# Editing a minibinder against a Methylotenera DUF4157 protein

The surface that the binder covered on its target, a DUF4157 domain-containing protein from Methylotenera, was largely hydrophobic. It combined a helical face bearing leucines and aromatic rings, strands rich in valine, and a loop that presented further aromatic side chains.

The target sequence: MAVERPLTQTEQQLFSPYFKAHTLKIVRIIEGYVPFWLFQRMSGVVVGHRIYLRVPLKPLHADLLYSAANIELLAHELTHVEQYLSGMTILKYLWASRCGYQNNPYEIEAYAKGAMVRAAYL

The starting minibinder, 67 residues long: QNHPYSLYYMMRKMLLQAIKKGYTAEEAADYALEGFASPLADDDPGEDVEEAKDIAKFFFELIKKEQ

The two are predicted to dock like this:
């Protein structure tokens, strides 16, 4: 059964230097489920303000931090949420992939943001 | 191995299946868009159905050329 949650206070504080407060407030994490049409191999997907994660990010107790890889993943996906809030649509995203996924400017931005946040987290 | 979790890769997988099934571009567009409609719920931004079909047909033909 999928569980929807807002970002924790710790997550919001962690990401607050990099994303608008509105983005961090409105985002919802859906853990333990990715819609079946997305195939079982997918780690996660962003639709609107929802981040669907196949594997829950809550493997740690309150005193433990997320891994650097999970921070990078979350920053990447939060970038997509912020893009949707700024006018990106599924159609705009798909069209932007017309010259390949790696050349999609929405993905280039998300990778750059993910890498920046991870680097600062280390 | 990077980025199997994008909506682009989901559309690509649906269109590859449509190629395998021998679908026309119109049939492939309907097939691929069906996969997006069901799990996106009411919180999806309003999308133009004709534009969505045109984009799906474009990618169908592009992916067919790659095969």
């Amino acid at each position: 059964m999928a569980v929807e949650r807002p970002l924790t206070q710790t997550e919001q504080q962690l990401f607050s230097p990099y994303f608008k407060a509105h983005t961090l407030k409105i985002v919802r994490i859906i853990e333990g489920y990715v819609p079946f049409w997305l195939f079982q191999r997918m780690s996660g997907v962003v639709v609107g303000h929802r981040i669907y994660l196949r594997v829950p990010l809550k493997p740690l107790h309150a005193d433990l931090l997320y891994s650097a890889a999970n921070i990078e993943l979350l920053a990447h996906e939060l970038t997509h949420v912020e893009q949707y809030l700024s006018g990106m649509t599924i159609l705009k995203y798909l069209w932007a992939s017309r010259c390949g996924y790696q050349n999609n400017p929405y993905e280039i931005e998300a990778y750059a943001k993910g890498a920046m946040v991870r680097a600062a987290y280390l | 191995q990077n980025h199997p979790y994008s909506l682009y890769y989901m559309m690509r997988k649906m269109l590859l299946q449509a190629i395998k099934k021998g679908y026309t571009a119109e049939e492939a567009a309907d097939y691929a868009l069906e996969g997006f409609a069901s799990p996106l719920a009411d919180d999806d931004p309003g999308e133009d159905v004709e534009e969505a079909k045109d984009i799906a047909k474009f990618f169908f033909e592009l992916i067919k050329k790659e095969q």

All structures and binding outcomes here were computed, and none was measured. Each round compared a variant with the parent, meaning the best design up to that point.

## Round 1: S6E/Y8F

Binder Ser6, in the loop before helix 1, rested against target Tyr101, while Tyr8 in binder helix 1 met target Tyr93, Ser97 and Tyr101. Relative to the parent, S6E/Y8F was predicted to strongly disfavor complex formation. No reliable bound structure emerged. A larger, charged residue at position 6 may have fitted poorly, but the lost hydroxyl at position 8 could also have mattered.

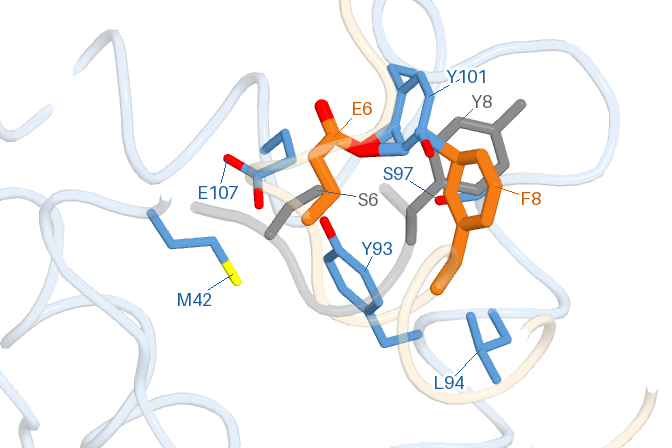
S6E/Y8F, with old side chains in gray, new ones in orange, and target residues, including Tyr93, Ser97 and Tyr101, in blue. The close-ups each come from a single predicted structure, whose polar contacts are dashed; the text follows the consensus of the predictions, so the two can differ.

## Round 2: M10Y

Met10, in binder helix 1, lay against target Leu38, Phe39 and Met42. The M10Y variant was modelled as about as good a binder as the parent, and was not kept. The tyrosine retained only target Leu38, while binder Phe36 gained contact with target Ile90, perhaps offsetting the loss.

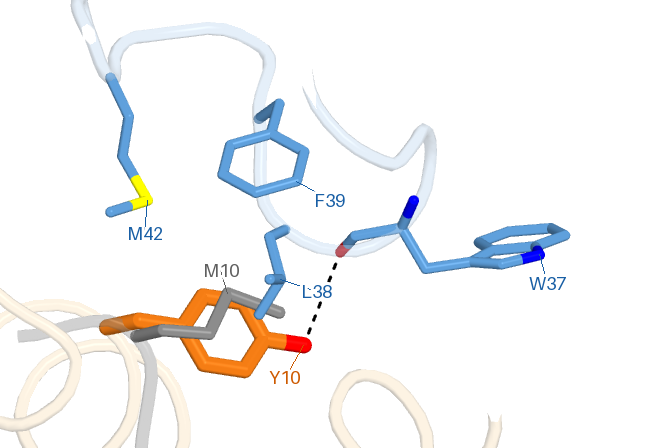
M10Y beside target Trp37, Leu38, Phe39 and Met42.

## Round 3: I55W

Ile55, in binder helix 3, sat against Leu91 and Trp95 on the target's helical face. After I55W, the binder was predicted to bind far more loosely. It could not be placed with confidence. Since both side chains are hydrophobic, shape was the likelier problem, with too little room for an indole ring.

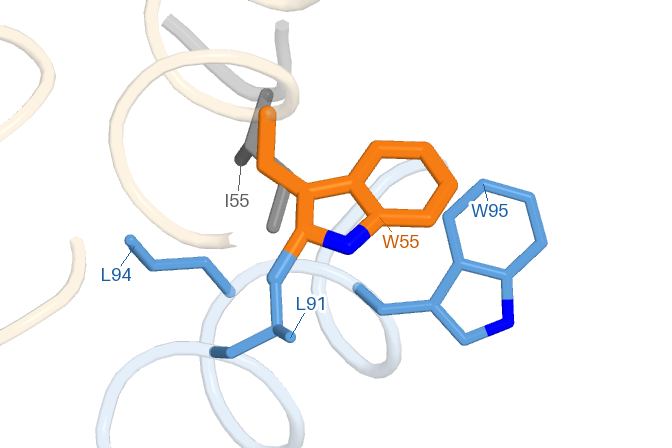
I55W with target Leu91, Leu94 and Trp95.

## Round 4: P39D

Pro39, in binder helix 2, touched target Pro35. For the P39D variant, binding was expected to be weaker than the parent's. The bound arrangement was uncertain, but a carboxylate would plausibly pay for shedding water beside a nonpolar ring.

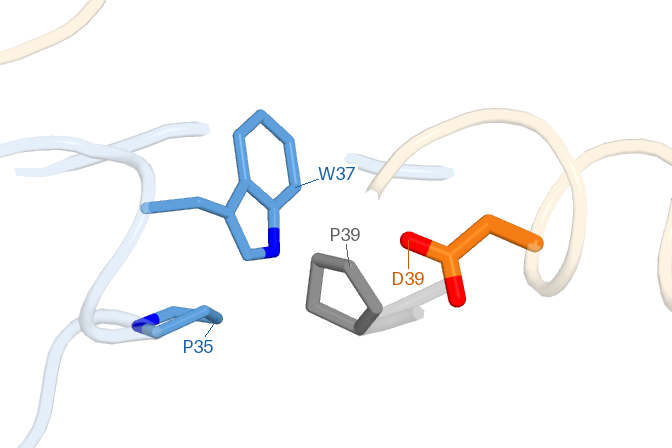
P39D near target Pro35 and Trp37, with the variant laid onto the parent's pose.

## Round 5: M10Q/L40V

Binder Met10 contacted target Leu38, Phe39 and Met42, and Leu40 in binder helix 2 contacted target Ile90. Where M10Q/L40V was made, predicted affinity slipped. No dependable complex was obtained. One edit added polarity and the other shortened a side chain, so either could have weakened hydrophobic packing.

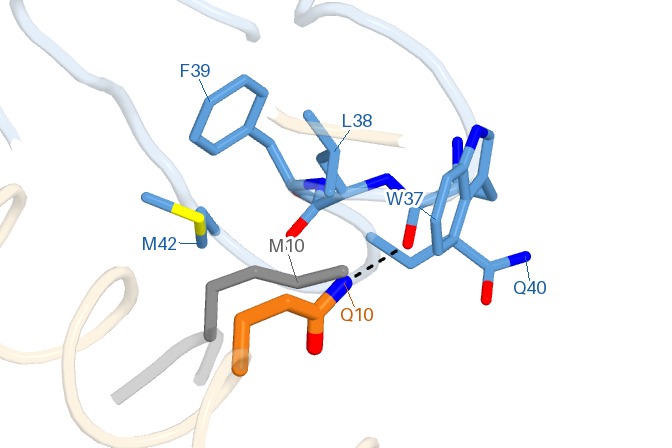
M10Q among target Trp37, Leu38, Phe39 and Met42.

## Round 6: Y9P/E47D

Tyr9, in binder helix 1, leaned on target Tyr101, and the binder's loop residue Glu47 on target Leu91. In the prediction, Y9P/E47D seemed to disfavor complex formation relative to the parent. The binder's position was unresolved. Proline removes both the aromatic ring and a backbone hydrogen-bond donor, making it a suspect, though the shorter aspartate could have contributed.

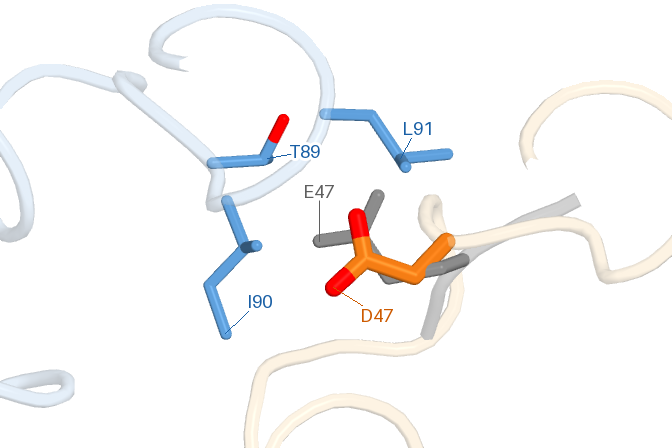
E47D near target Thr89, Ile90 and Leu91.

## Round 7: K13L/F58L

Lys13, in binder helix 1, lay along target Phe39, while Phe58 in binder helix 3 met target Trp95. The K13L/F58L variant was computed to be a worse binder than the parent. Without a trustworthy structure, losing the aromatic pairing with target Trp95 was only one possible cause, inseparable from losing the lysine.

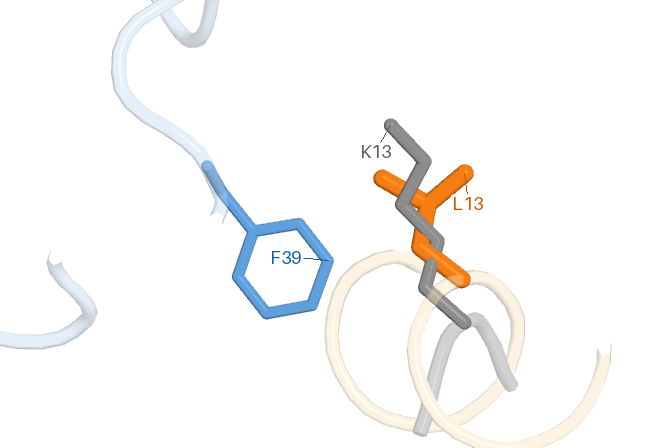
K13L next to target Phe39.

## Round 8: Y5N/L7W

The binder's loop residue Tyr5 touched target Met42 and Gly44, and Leu7 in binder helix 1 sat among target Val45, Ile90 and Tyr93. After Y5N/L7W, the binder was predicted to bind much as before, so the parent stayed.

Asn5 lay against target Tyr93 and made a backbone hydrogen bond to target Glu107. Trp7 contacted target Val47, Ile90 and Tyr93 and hydrogen-bonded to target Tyr84. The site apparently had room for a larger ring, at least alongside Asn5.

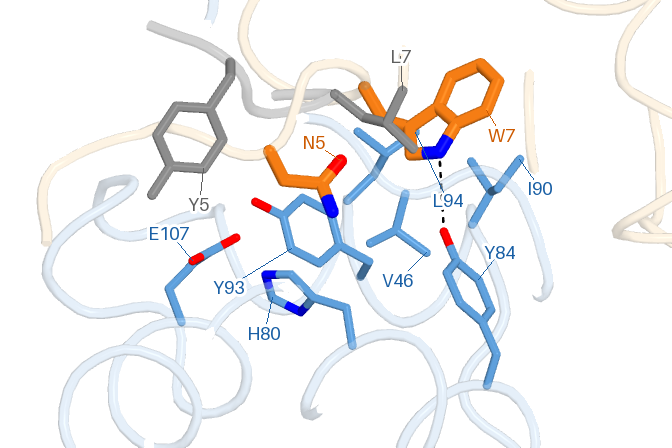
Y5N/L7W with target Tyr84, Ile90, Tyr93 and Glu107.

## Round 9: H3N/E47S

Two binder loop residues, His3 and Glu47, rested on target Tyr111 and Leu91 respectively. For H3N/E47S, expected binding was roughly on par with the parent's, and neither edit was retained. Asn3 only grazed target His76, Tyr101 and Tyr111, while Ser47 still reached target Leu91. Neither original side chain appeared essential.

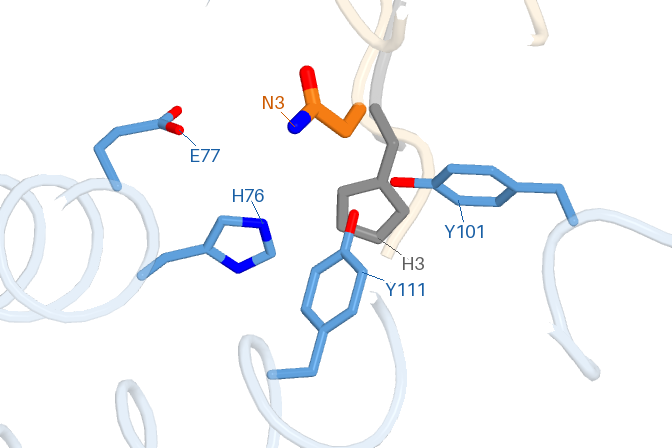
H3N near target His76, Tyr101 and Tyr111.

## Round 10: L7E/K13Y

Binder Leu7 nestled against target Val45, Ile90 and Tyr93, and binder Lys13 against target Phe39. With L7E/K13Y, modelled affinity fell below the parent's. No convincing complex emerged. Position 7 had accepted tryptophan, so placing a charge in nonpolar surroundings was a plausible cause, although Tyr13 might have shared the blame.

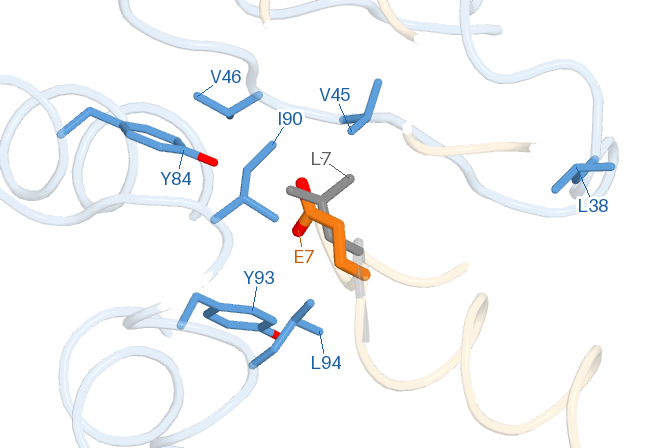
L7E among target Val45, Tyr84, Ile90 and Tyr93.

## Round 11: S6R

Binder Ser6, which touched target Tyr101, was now changed alone. Compared with the parent, S6R was predicted to disfavor complex formation greatly. The binding geometry was left undetermined. Together with the earlier glutamate variant, this suggested that the position had little tolerance for long, charged side chains of either sign.

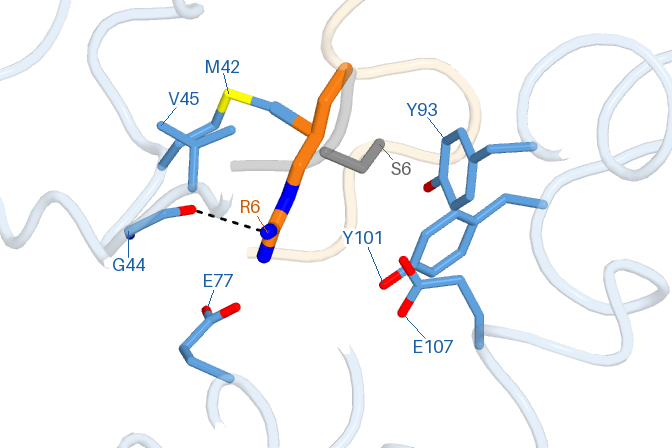
S6R with target Glu77, Tyr93, Tyr101 and Glu107.

## Round 12: K13E/D42M

Binder Lys13 contacted target Phe39, whereas Asp42 in binder helix 2 had no consistent partner on the target. The K13E/D42M variant was predicted to be a far better binder than the parent, and became the new parent.

Glu13 kept target Phe39 and formed a salt bridge with target Arg41. Binder Met42 reached target Trp37 and the target's strand residues Val47 and Tyr52. Binder Phe36, Ser38 and Leu40 also gained contacts with target Ile90, Trp37 and Leu91, respectively. Both charge pairing and added hydrophobic burial could have helped, and neither edit was tested alone.

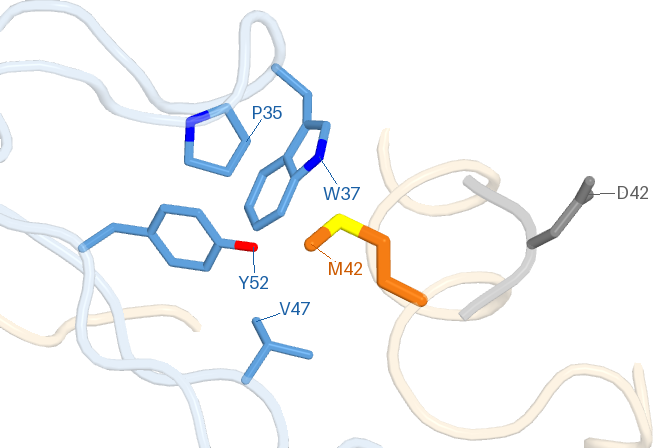
D42M with target Trp37, Val47 and Tyr52, with the old binder laid onto the new pose.

## Round 13: Y5S

In this parent, binder Tyr5 only brushed target Gly44. After Y5S, the binder was expected to bind more loosely, and the edit was dropped.

Ser5 lay against target Gly44 and Val45, hydrogen-bonded to their backbone, and made a backbone hydrogen bond to target Glu77. Binder Pro4 gained target His76. However, the Glu13 salt bridge disappeared, binder Ser38 lost target Trp37, and binder Met42 lost target Val47. The local gains may have come at the expense of the fit elsewhere.

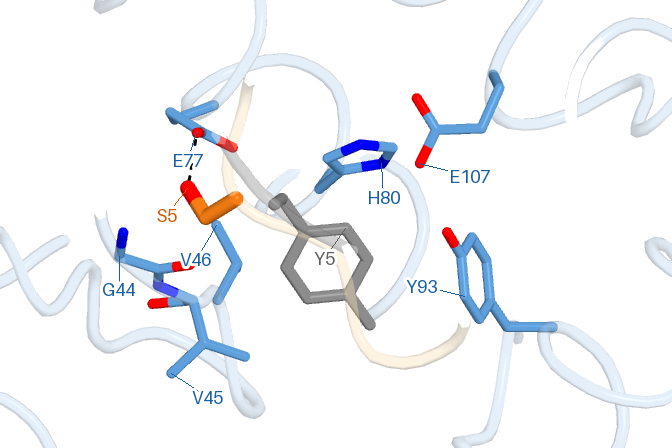
Y5S beside target Gly44, Val45 and Glu77.

## Round 14: M14L/S38P

Met14 in binder helix 1 and Ser38 in binder helix 2 touched the target's loop at Phe39 and Trp37, respectively. For M14L/S38P, binding was expected to be stronger than the parent's, and both edits were carried forward.

Leu14 kept target Phe39, Pro38 lay against target Phe36 as well as Trp37, and binder Tyr5 settled onto target Gly44. Proline's ring often stacks well on aromatic faces, which offered one explanation, but the less flexible leucine might also have helped.

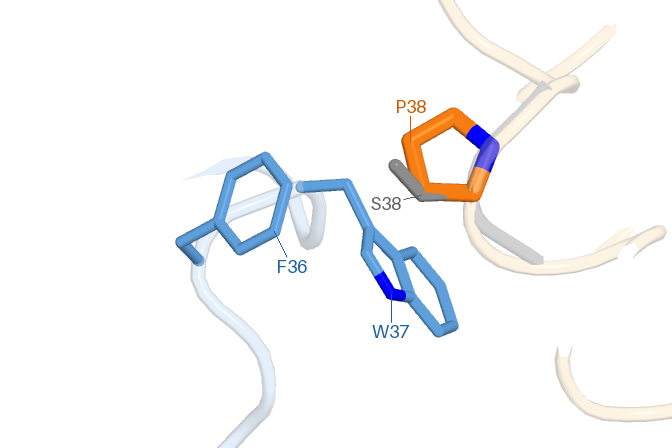
S38P with target Phe36 and Trp37.

## Round 15: G35W/F36A

In binder helix 2, Gly35 made no lasting target contact, while Phe36 rested on target Ile90 and Leu94. Where G35W/F36A was made, computed affinity dropped far below the parent's. Trp35 reached target Phe39, but Ala36 held no stable contact. The new ring may have failed to repay the lost packing, or may itself have been disruptive.

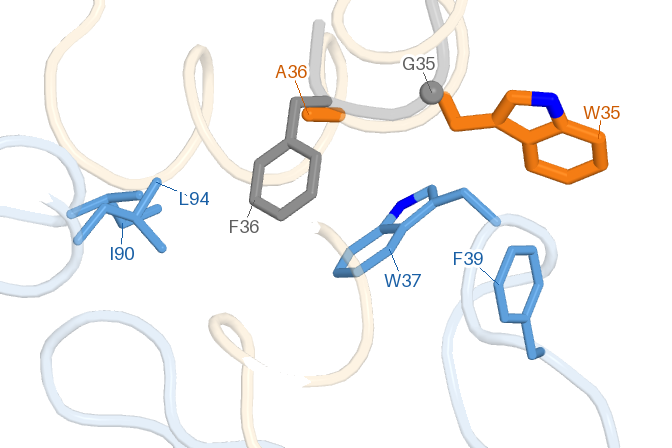
G35W/F36A with target Trp37, Phe39, Ile90 and Leu94.

## Round 16: Y5S/M42Q

Binder Tyr5 now contacted target Met42, Ser43, Gly44 and Leu73, and the binder's own Met42 contacted target Trp37, Val47 and Tyr52. Relative to the parent, Y5S/M42Q was modelled as disfavoring complex formation.

Ser5 hydrogen-bonded to target Glu77 and Gln42 to target Tyr52, while binder Met10 lost target Phe39. The hydrogen bonds apparently did not replace the packing. Since Y5S alone had already fared poorly, the glutamine's share was unclear.

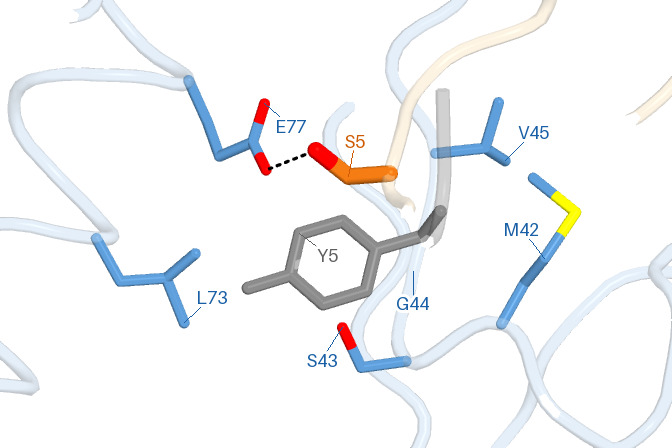
Y5S near target Met42, Ser43, Gly44, Leu73 and Glu77.

## Round 17: Y9E/F36D

Binder Tyr9 met target Tyr101, and binder Phe36 covered target Ile90 and Leu94. The Y9E/F36D variant was predicted to be a far worse binder than the parent. It yielded no reliable placement. Both edits exchanged an aromatic ring for a carboxylate, which probably suited these largely nonpolar partners badly.

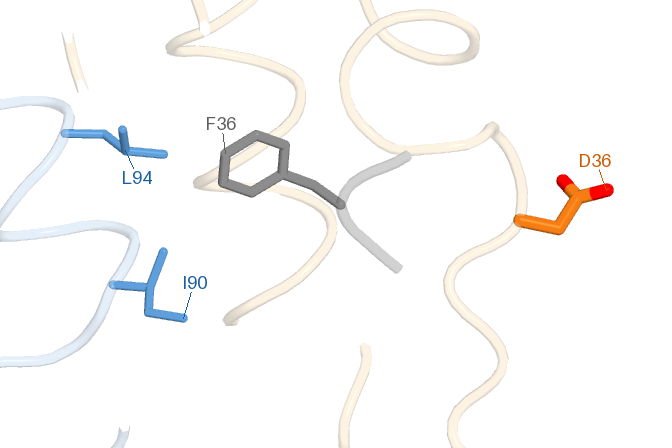
F36D near target Ile90 and Leu94, with the variant laid onto the parent's pose.

## Round 18: A56F

Ala56, in binder helix 3, had no persistent contact with the target. After A56F, the binder was predicted to bind tighter, and the variant became the parent. Phe56 only skimmed target Leu94, while binder Phe59 gained target Trp95. So light a direct contact hardly explained the result, and the ring may instead have braced its neighbors.

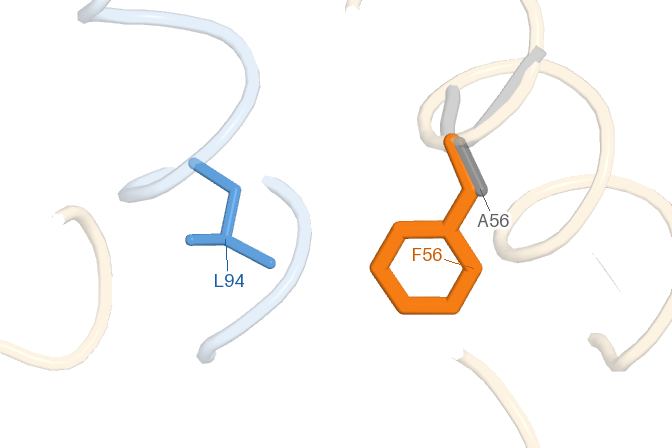
A56F beside target Leu94.

## Round 19: Y8L/F56I

Binder Tyr8 lay against target Tyr93, Ser97 and Tyr101, and binder Phe56 lightly touched target Leu94. For Y8L/F56I, binding was expected to be far weaker than the parent's. Leu8 kept target Ser97 and Tyr101 but lost Tyr93, Ile56 made no regular contact, and binder Phe59 lost target Trp95. Either smaller side chain may have left the helical face less well covered.

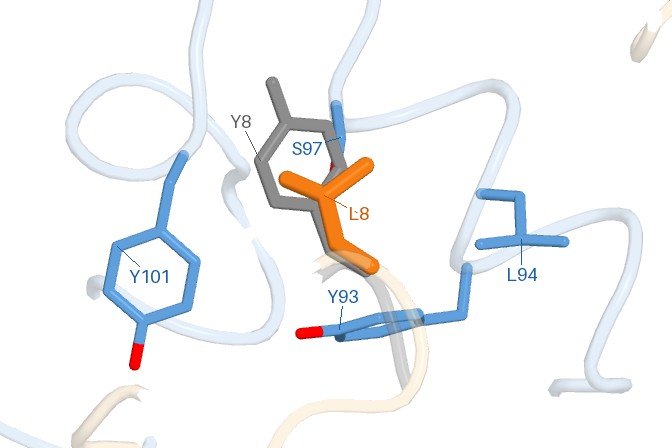
Y8L with target Tyr93, Leu94, Ser97 and Tyr101.

## The design carrying K13E/M14L/S38P/D42M/A56F

The best design of the series combined the edits of rounds 12, 14 and 18. Its predicted binding was far better than the starting design's, and its interface was modelled with confidence.

Its sequence: QNHPYSLYYMMRELLLQAIKKGYTAEEAADYALEGFAPPLAMDDPGEDVEEAKDIFKFFFELIKKEQ

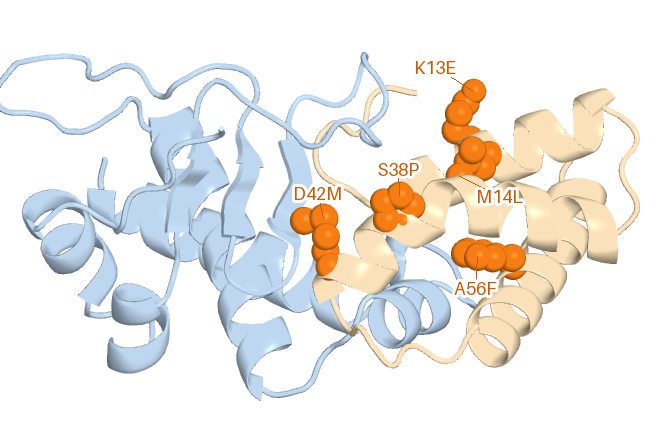
The whole final complex, with the target in pale blue, the binder in pale orange, and side chains that differ from the start as orange spheres.

## What this target wanted from a binder

The predictions favored hydrophobic coverage of the target's helical face. Binder Leu7, Phe36 and Leu40 surrounded target Ile90, and binder Tyr8 and Tyr9 met target Tyr101. Binder Ile55, Phe58 and Phe59 gathered around target Trp95, with phenylalanine preferred over alanine at nearby binder position 56.

At the target's loop and strands, they favored an acidic binder residue 13 facing target Arg41, together with methionine at binder position 42 against target Trp37, Val47 and Tyr52. They also favored nonpolar Leu14 and Pro38 on the binder beside the loop's aromatic rings. Each of these preferences was established only as a pair.

The predictions argued against long, charged side chains at binder position 6, tryptophan at 55, aspartate at 39 and serine at 5. Paired edits also cautioned against a charge at 7 and against removing the rings at 8, 9, 36 or 58. Throughout, new hydrogen bonds brought no predicted advantage when existing packing was given up for them.